# Fitting a nanobody to the helical face of a DUF3253 protein

How can a binder grip a helical surface where small side chains, greasy patches and charged groups lie side by side? Alanine, serine and threonine offer little to wrap around, and any polar group buried on binding needs a partner to replace the water it loses. This was the problem posed by a bacterial DUF3253 domain-containing protein.

Target sequence: MKPAESTIRATIASLLKERGLGKTICPSEVARAIAGDTRRDWEPWMQQVRDTAAAMADEGSLQVTQRGHAVNAATAKGPIRLRLR

Starting nanobody (VHH): QVQLQESGGGSVQAGGSLRLSCVASGSISGINSMDWYRQAPGKQRELVAGILRMGVKLYGDFVKGRFTISRDNAKNTVYLQMDSLKPEDTAVYYCAALRFVTPTSEIEYWGHGTQVTVSS

Nothing was tested at the bench, so all structures and effects on binding are a model's predictions. Residues are numbered sequentially along each chain, without an antibody numbering scheme.

In the starting complex, the nanobody's CDR2 loop lay against target residues A10, T11, S14, L15 and A33 to G36, while CDR3 reached target P3, A4, P44, W45 and Q48. Each mutant carried one change in the binder and was compared with the parent sequence, meaning the best design at that point.

## 1. L52P

L52P, in CDR2, was predicted to impair binding severely. The leucine had rested against target T11, A33 and I34, whereas the mutant could not be placed reliably on the target. Proline shortens the nonpolar reach and constrains the backbone, and either effect could have been responsible.

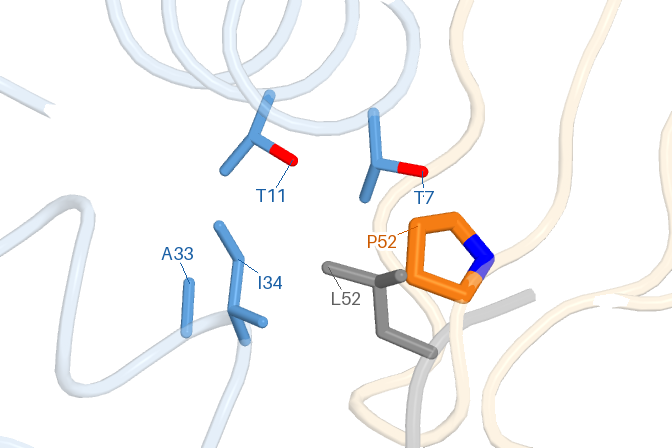
L52P near target T7, T11, A33 and I34, with the old side chain in gray, the new one in orange and target residues in blue. Throughout, dashed lines are the polar contacts of just the one model drawn; the text counts only contacts that most of the models share.

## 2. L98N

The CDR3 change L98N ranked lower than the parent sequence. L98 had only grazed target P3 and T7, yet with asparagine the binding geometry became uncertain. An amide is costly to remove from water and may have suited this position less well than a hydrocarbon.

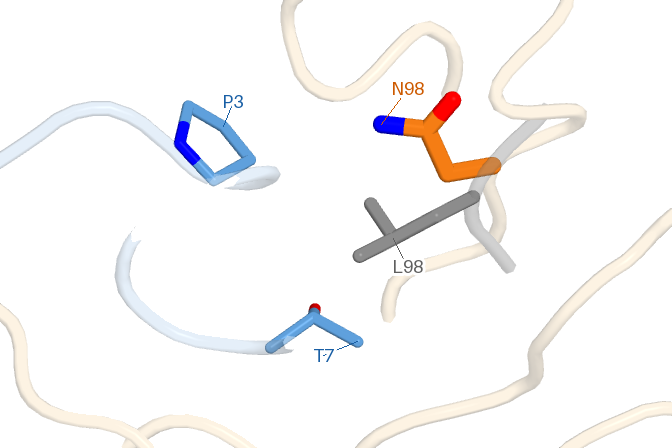
L98N beside target P3 and T7.

## 3. L58G

L58G, in CDR2, was predicted to be harmful. Leucine had covered target A10 and T11, and the glycine mutant gave no dependable complex. Such small target residues probably need the binder to supply the bulk that closes the gap, which glycine cannot do.

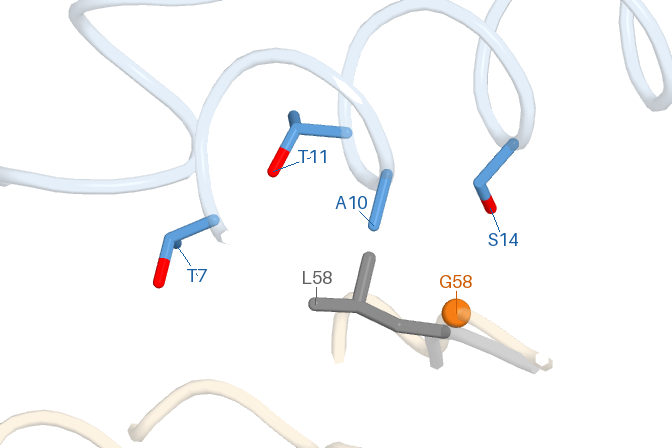
L58G laid onto the parent's pose, with target T7, A10, T11 and S14.

## 4. V56W

V56W, in CDR2, was predicted to improve binding greatly. Valine had reached only target L15, but tryptophan spread across L15, E18 and A33. Its broad ring plausibly bridged the neighbouring helices and buried more surface. Elsewhere, binder L47 in the framework gained contact with target S6, and binder E108 with target P3. This mutant became the parent sequence.

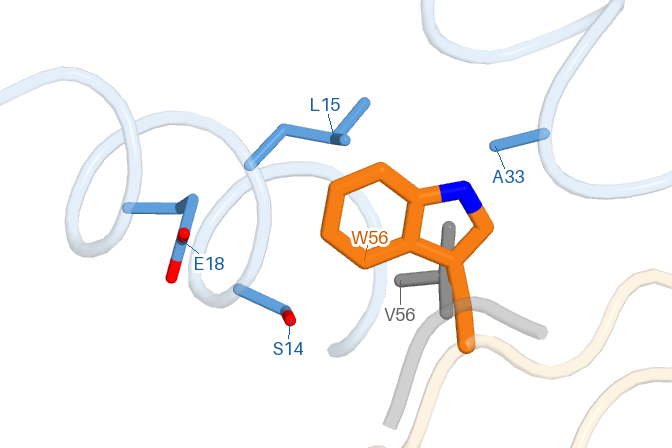
V56W among target S14, L15, E18 and A33.

## 5. L52V

L52V scored below the new parent sequence. Leucine now leaned on target I34, while valine touched both A33 and I34. Binder M54 also gained packing and a backbone-to-backbone hydrogen bond with target A33, and binder L58 reached target T7. These gains did not explain the outcome, a reminder that more contacts need not mean a better fit.

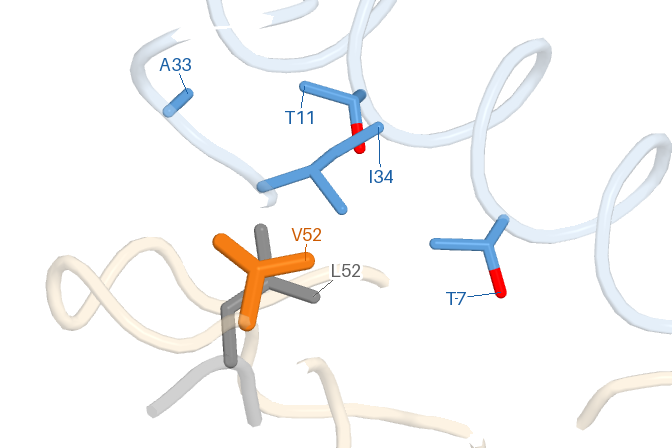
L52V with target T7, T11, A33 and I34.

## 6. D35K

The charge reversal D35K, in CDR1, was predicted to be highly damaging. Aspartate had lightly brushed target T7, and lysine both pressed against it and formed a hydrogen bond with it. Binder N32 gained a hydrogen bond to the backbone of target I34, while binder L47 lost contact with target S6. The cost of confining a long, charged side chain may have outweighed the new bonds.

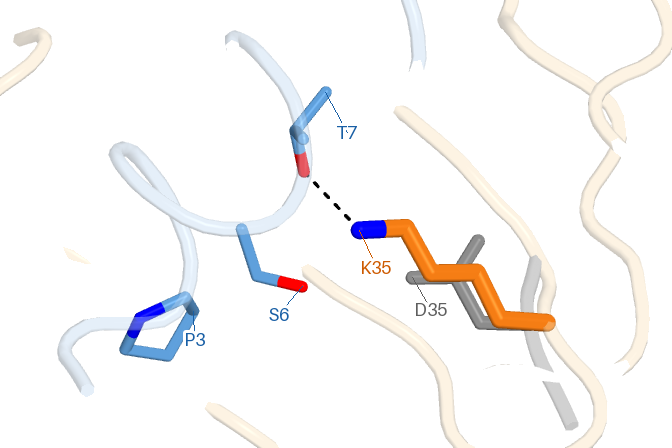
D35K near target P3, S6 and T7.

## 7. L52T

L52T ranked far lower than the parent sequence. Leucine's contact with target I34 gave way to a complex too uncertain to interpret. Threonine resembles valine in shape but replaces a methyl with a hydroxyl, so its larger setback suggested that polarity was unwelcome here.

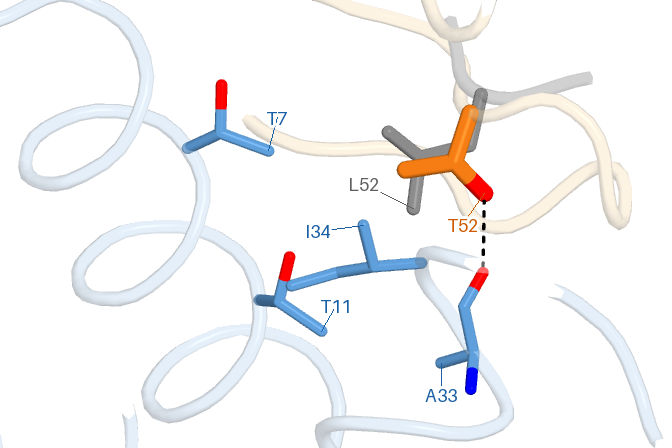
L52T beside target T7, T11, A33 and I34.

## 8. Y59F

Y59F, in CDR2, was predicted to be helpful. Tyrosine had made no consistent contact with the target, and phenylalanine only skimmed target A10, too little to explain the gain. Removing the hydroxyl while keeping the ring may have altered how this part of the nanobody settled. The change was carried forward alongside V56W.

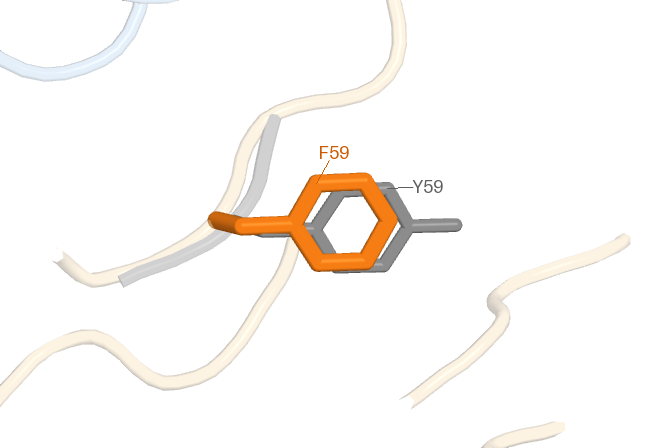
Y59F, with no target residue close enough to be drawn.

## 9. L98I

L98I was predicted to impair binding. In this parent sequence L98 sat against target P3, but isoleucine kept no lasting contact with the target, and binder F100 lost its hold on target I34. Because the two side chains are isomers, the likely cause was shape, with branching nearer the backbone shifting the fit of CDR3.

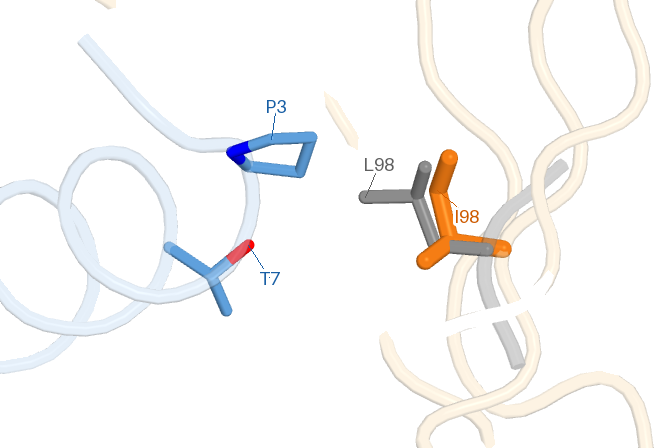
L98I with target P3 and T7.

## 10. E106F

E106F, in CDR3, scored far below the parent sequence. Both side chains lay against target P3, but the backbone of binder P103 lost its hydrogen bond to target Q48. Although aromatic rings often pair well with proline, this one may have displaced the loop.

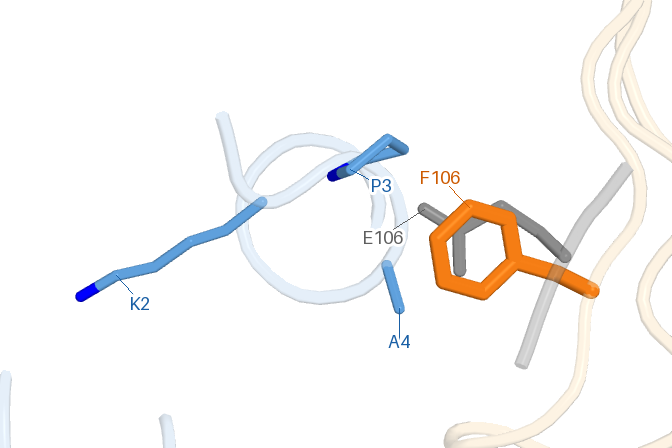
E106F near target K2, P3 and A4.

## 11. L58M

L58M ranked lower than the parent sequence. Leucine had covered target A10 and T11, whereas methionine kept A10 and exchanged T11 for T7. Together with the glycine result, this suggested that the site preferred leucine's compact, branched bulk to either a gap or a flexible chain.

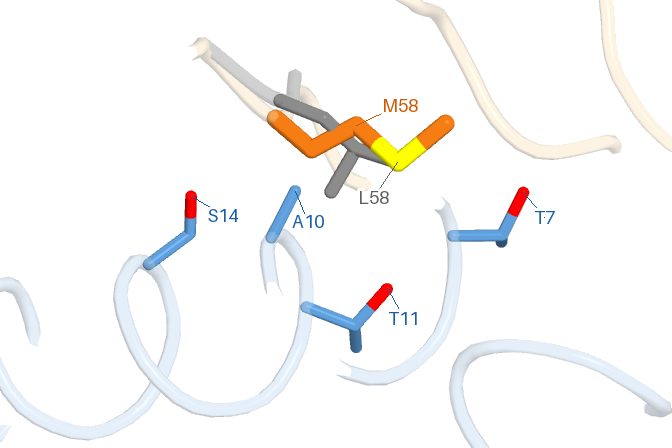
L58M among target T7, A10, T11 and S14.

## 12. W56I

W56I was predicted to be very harmful. Tryptophan had spanned target L15, E18 and A33, and without it no convincing arrangement of the complex emerged. Isoleucine, like the original valine, is hydrophobic but was probably too small to cover that patch.

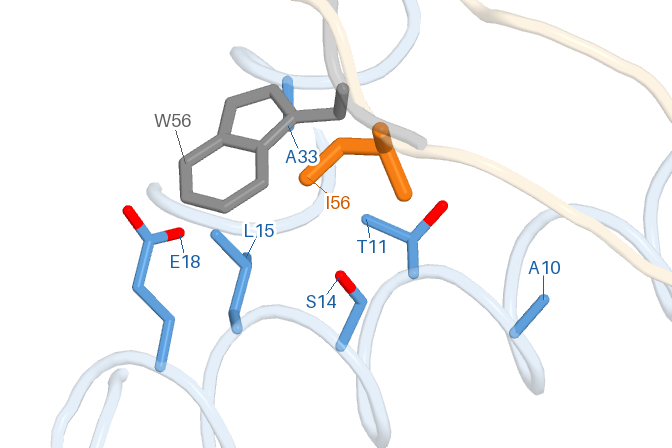
W56I with target A10, T11, S14, L15, E18 and A33.

## 13. L52I

L52I scored far below the parent sequence. Leucine had met target I34, but its isomer left the binder's placement unresolved. Isoleucine, valine and threonine all branch at the beta carbon, which may have fitted poorly here, although that did not explain why valine suffered least.

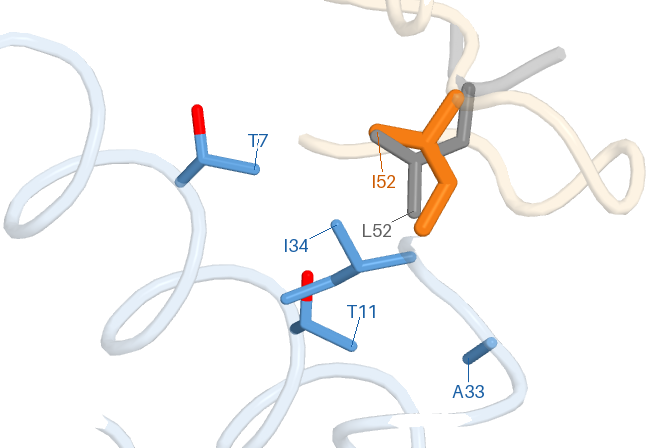
L52I near target T7, T11, A33 and I34.

## 14. E106Q

E106Q was predicted to be tolerated, ranking about level with the parent sequence. Glutamine preserved the contact with target P3 and formed a hydrogen bond to the backbone of target A4. The negative charge therefore seemed dispensable when shape and polarity were kept. With no clear gain, the parent sequence retained E106.

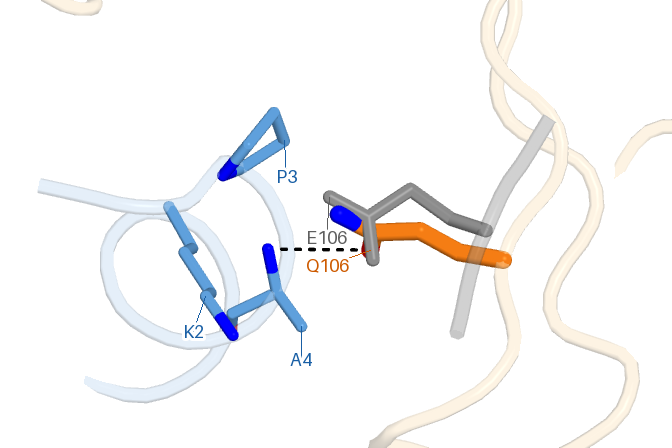
E106Q beside target K2, P3 and A4.

## 15. W56N

W56N was predicted to impair binding sharply. Asparagine made only glancing contact with target L15, E18 and A33, where tryptophan had fitted closely. A small amide can donate a hydrogen bond, as the indole ring can, but it apparently could not replace the ring's broad surface.

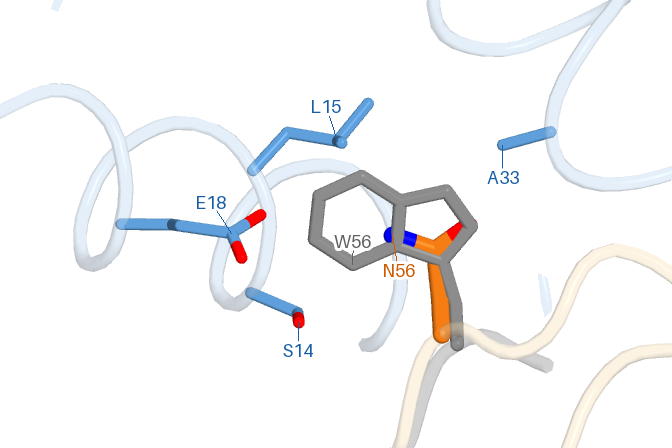
W56N with target S14, L15, E18 and A33.

## 16. F59L

F59L ranked far lower than the parent sequence. A faint contact with target A10 was replaced by a faint one with target S14, which hardly accounted for so large an effect. Since leucine was the only nonaromatic residue tried here, a ring may have helped support the nanobody's own structure.

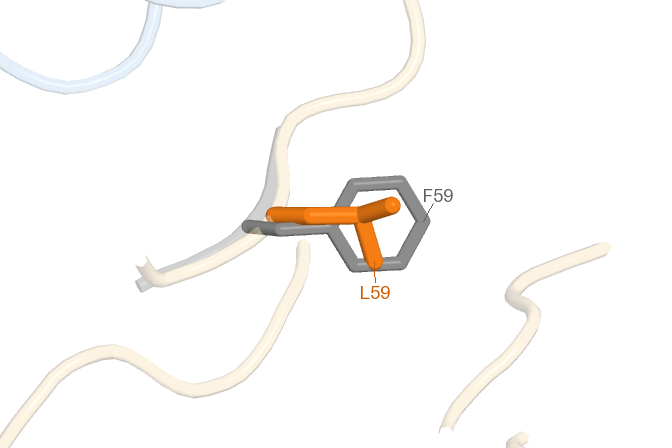
F59L, with no target residue near enough to be shown.

## 17. M54T

M54T, in CDR2, was predicted to be advantageous. Methionine had rested on target G36. Threonine instead nestled against target A33 and formed a hydrogen bond to its backbone, while binder L58 gained contact with target T7. Carbonyls near the end of a helix often lack partners, so a short side chain bearing a hydroxyl plausibly suited this spot. The change joined V56W and Y59F in the parent sequence.

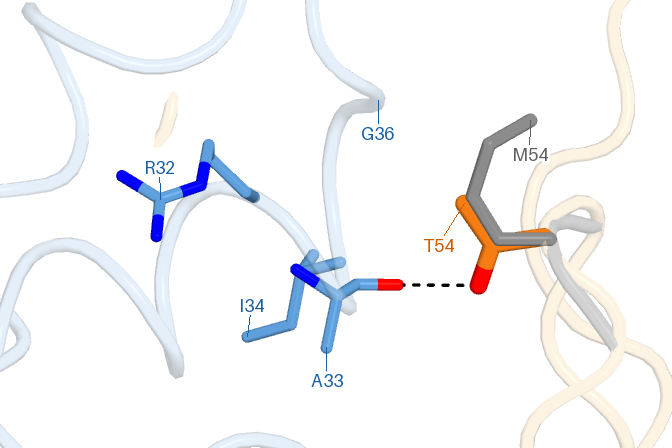
M54T near target R32, A33, I34 and G36.

## 18. L52Y

L52Y was predicted to be severely damaging. Leucine had been seated against target I34, and the tyrosine mutant yielded no trustworthy binding mode. The ring was probably too bulky for a position where smaller side chains had also lost ground.

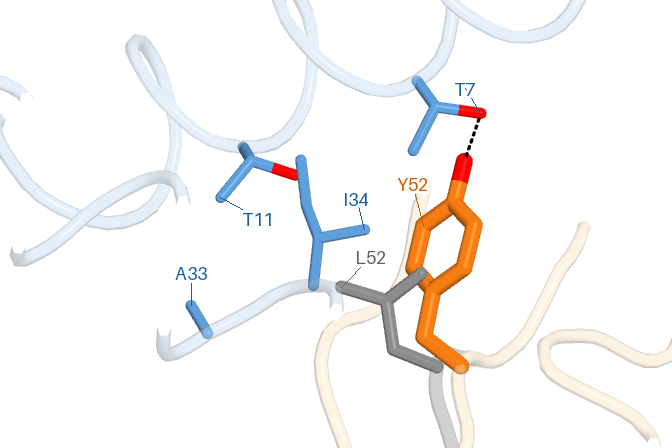
L52Y among target T7, T11, A33 and I34.

## 19. T54V

T54V scored far below the parent sequence. Valine still touched target A33, and binder L52 gained contact with that residue too, but the hydrogen bond to its backbone disappeared. Because valine nearly matches threonine in size, the comparison pointed to the hydroxyl as the source of threonine's advantage.

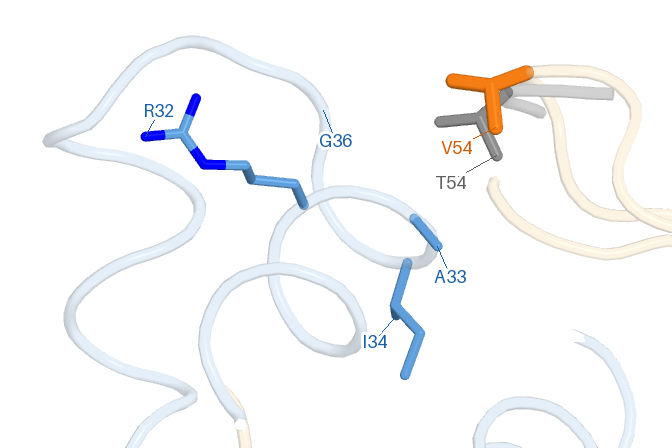
T54V beside target R32, A33, I34 and G36.

## What this target wants from a binder

The best design combined M54T, V56W and Y59F, and it ranked far higher than the starting nanobody.

Final sequence: QVQLQESGGGSVQAGGSLRLSCVASGSISGINSMDWYRQAPGKQRELVAGILRTGWKLFGDFVKGRFTISRDNAKNTVYLQMDSLKPEDTAVYYCAALRFVTPTSEIEYWGHGTQVTVSS

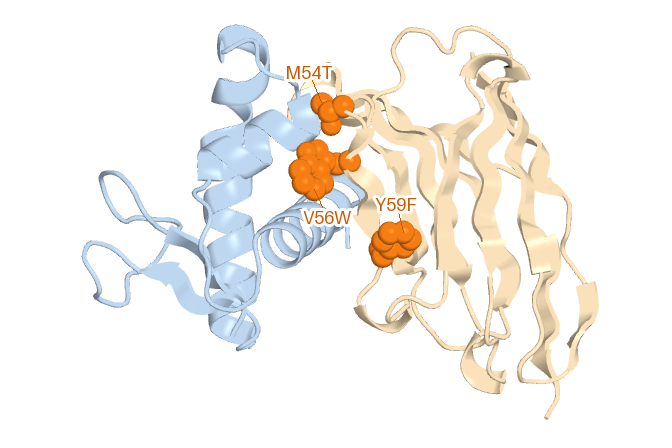
The whole final complex, with the target in pale blue, the binder in pale orange and the side chains changed by M54T, V56W and Y59F as orange spheres.

In CDR2, the predictions favored a broad aromatic side chain at position 56, where tryptophan covered target S14, L15, E18 and A33, and a small hydrogen bond donor at 54, where threonine engaged the backbone of target A33. They preferred leucine at 52, against target I34, and at 58, over target T7, A10 and T11. Phenylalanine did best at 59, perhaps indirectly.

In CDR3, they favored leucine at 98 and either glutamate or glutamine at 106, both positions facing target P3. Binder F100 contacted target A4, T7, I34 and W45, and binder P103 met target P44 and W45. The backbones of binder P103 and K57 formed hydrogen bonds to target Q48 and S14, respectively, while binder L47 touched target S6 and binder E108 touched target P3. These latter positions were never varied, so their preferences remained unknown.

The predictions argued against shrinking binder position 56, exchanging the hydroxyl at 54 for a methyl, removing the ring at 59, or introducing lysine at 35 or phenylalanine at 106. They also disfavored every replacement tried for the leucines at 52, 58 and 98, including the conservative ones, which suggested that side chain shape mattered on this surface as well as hydrophobicity.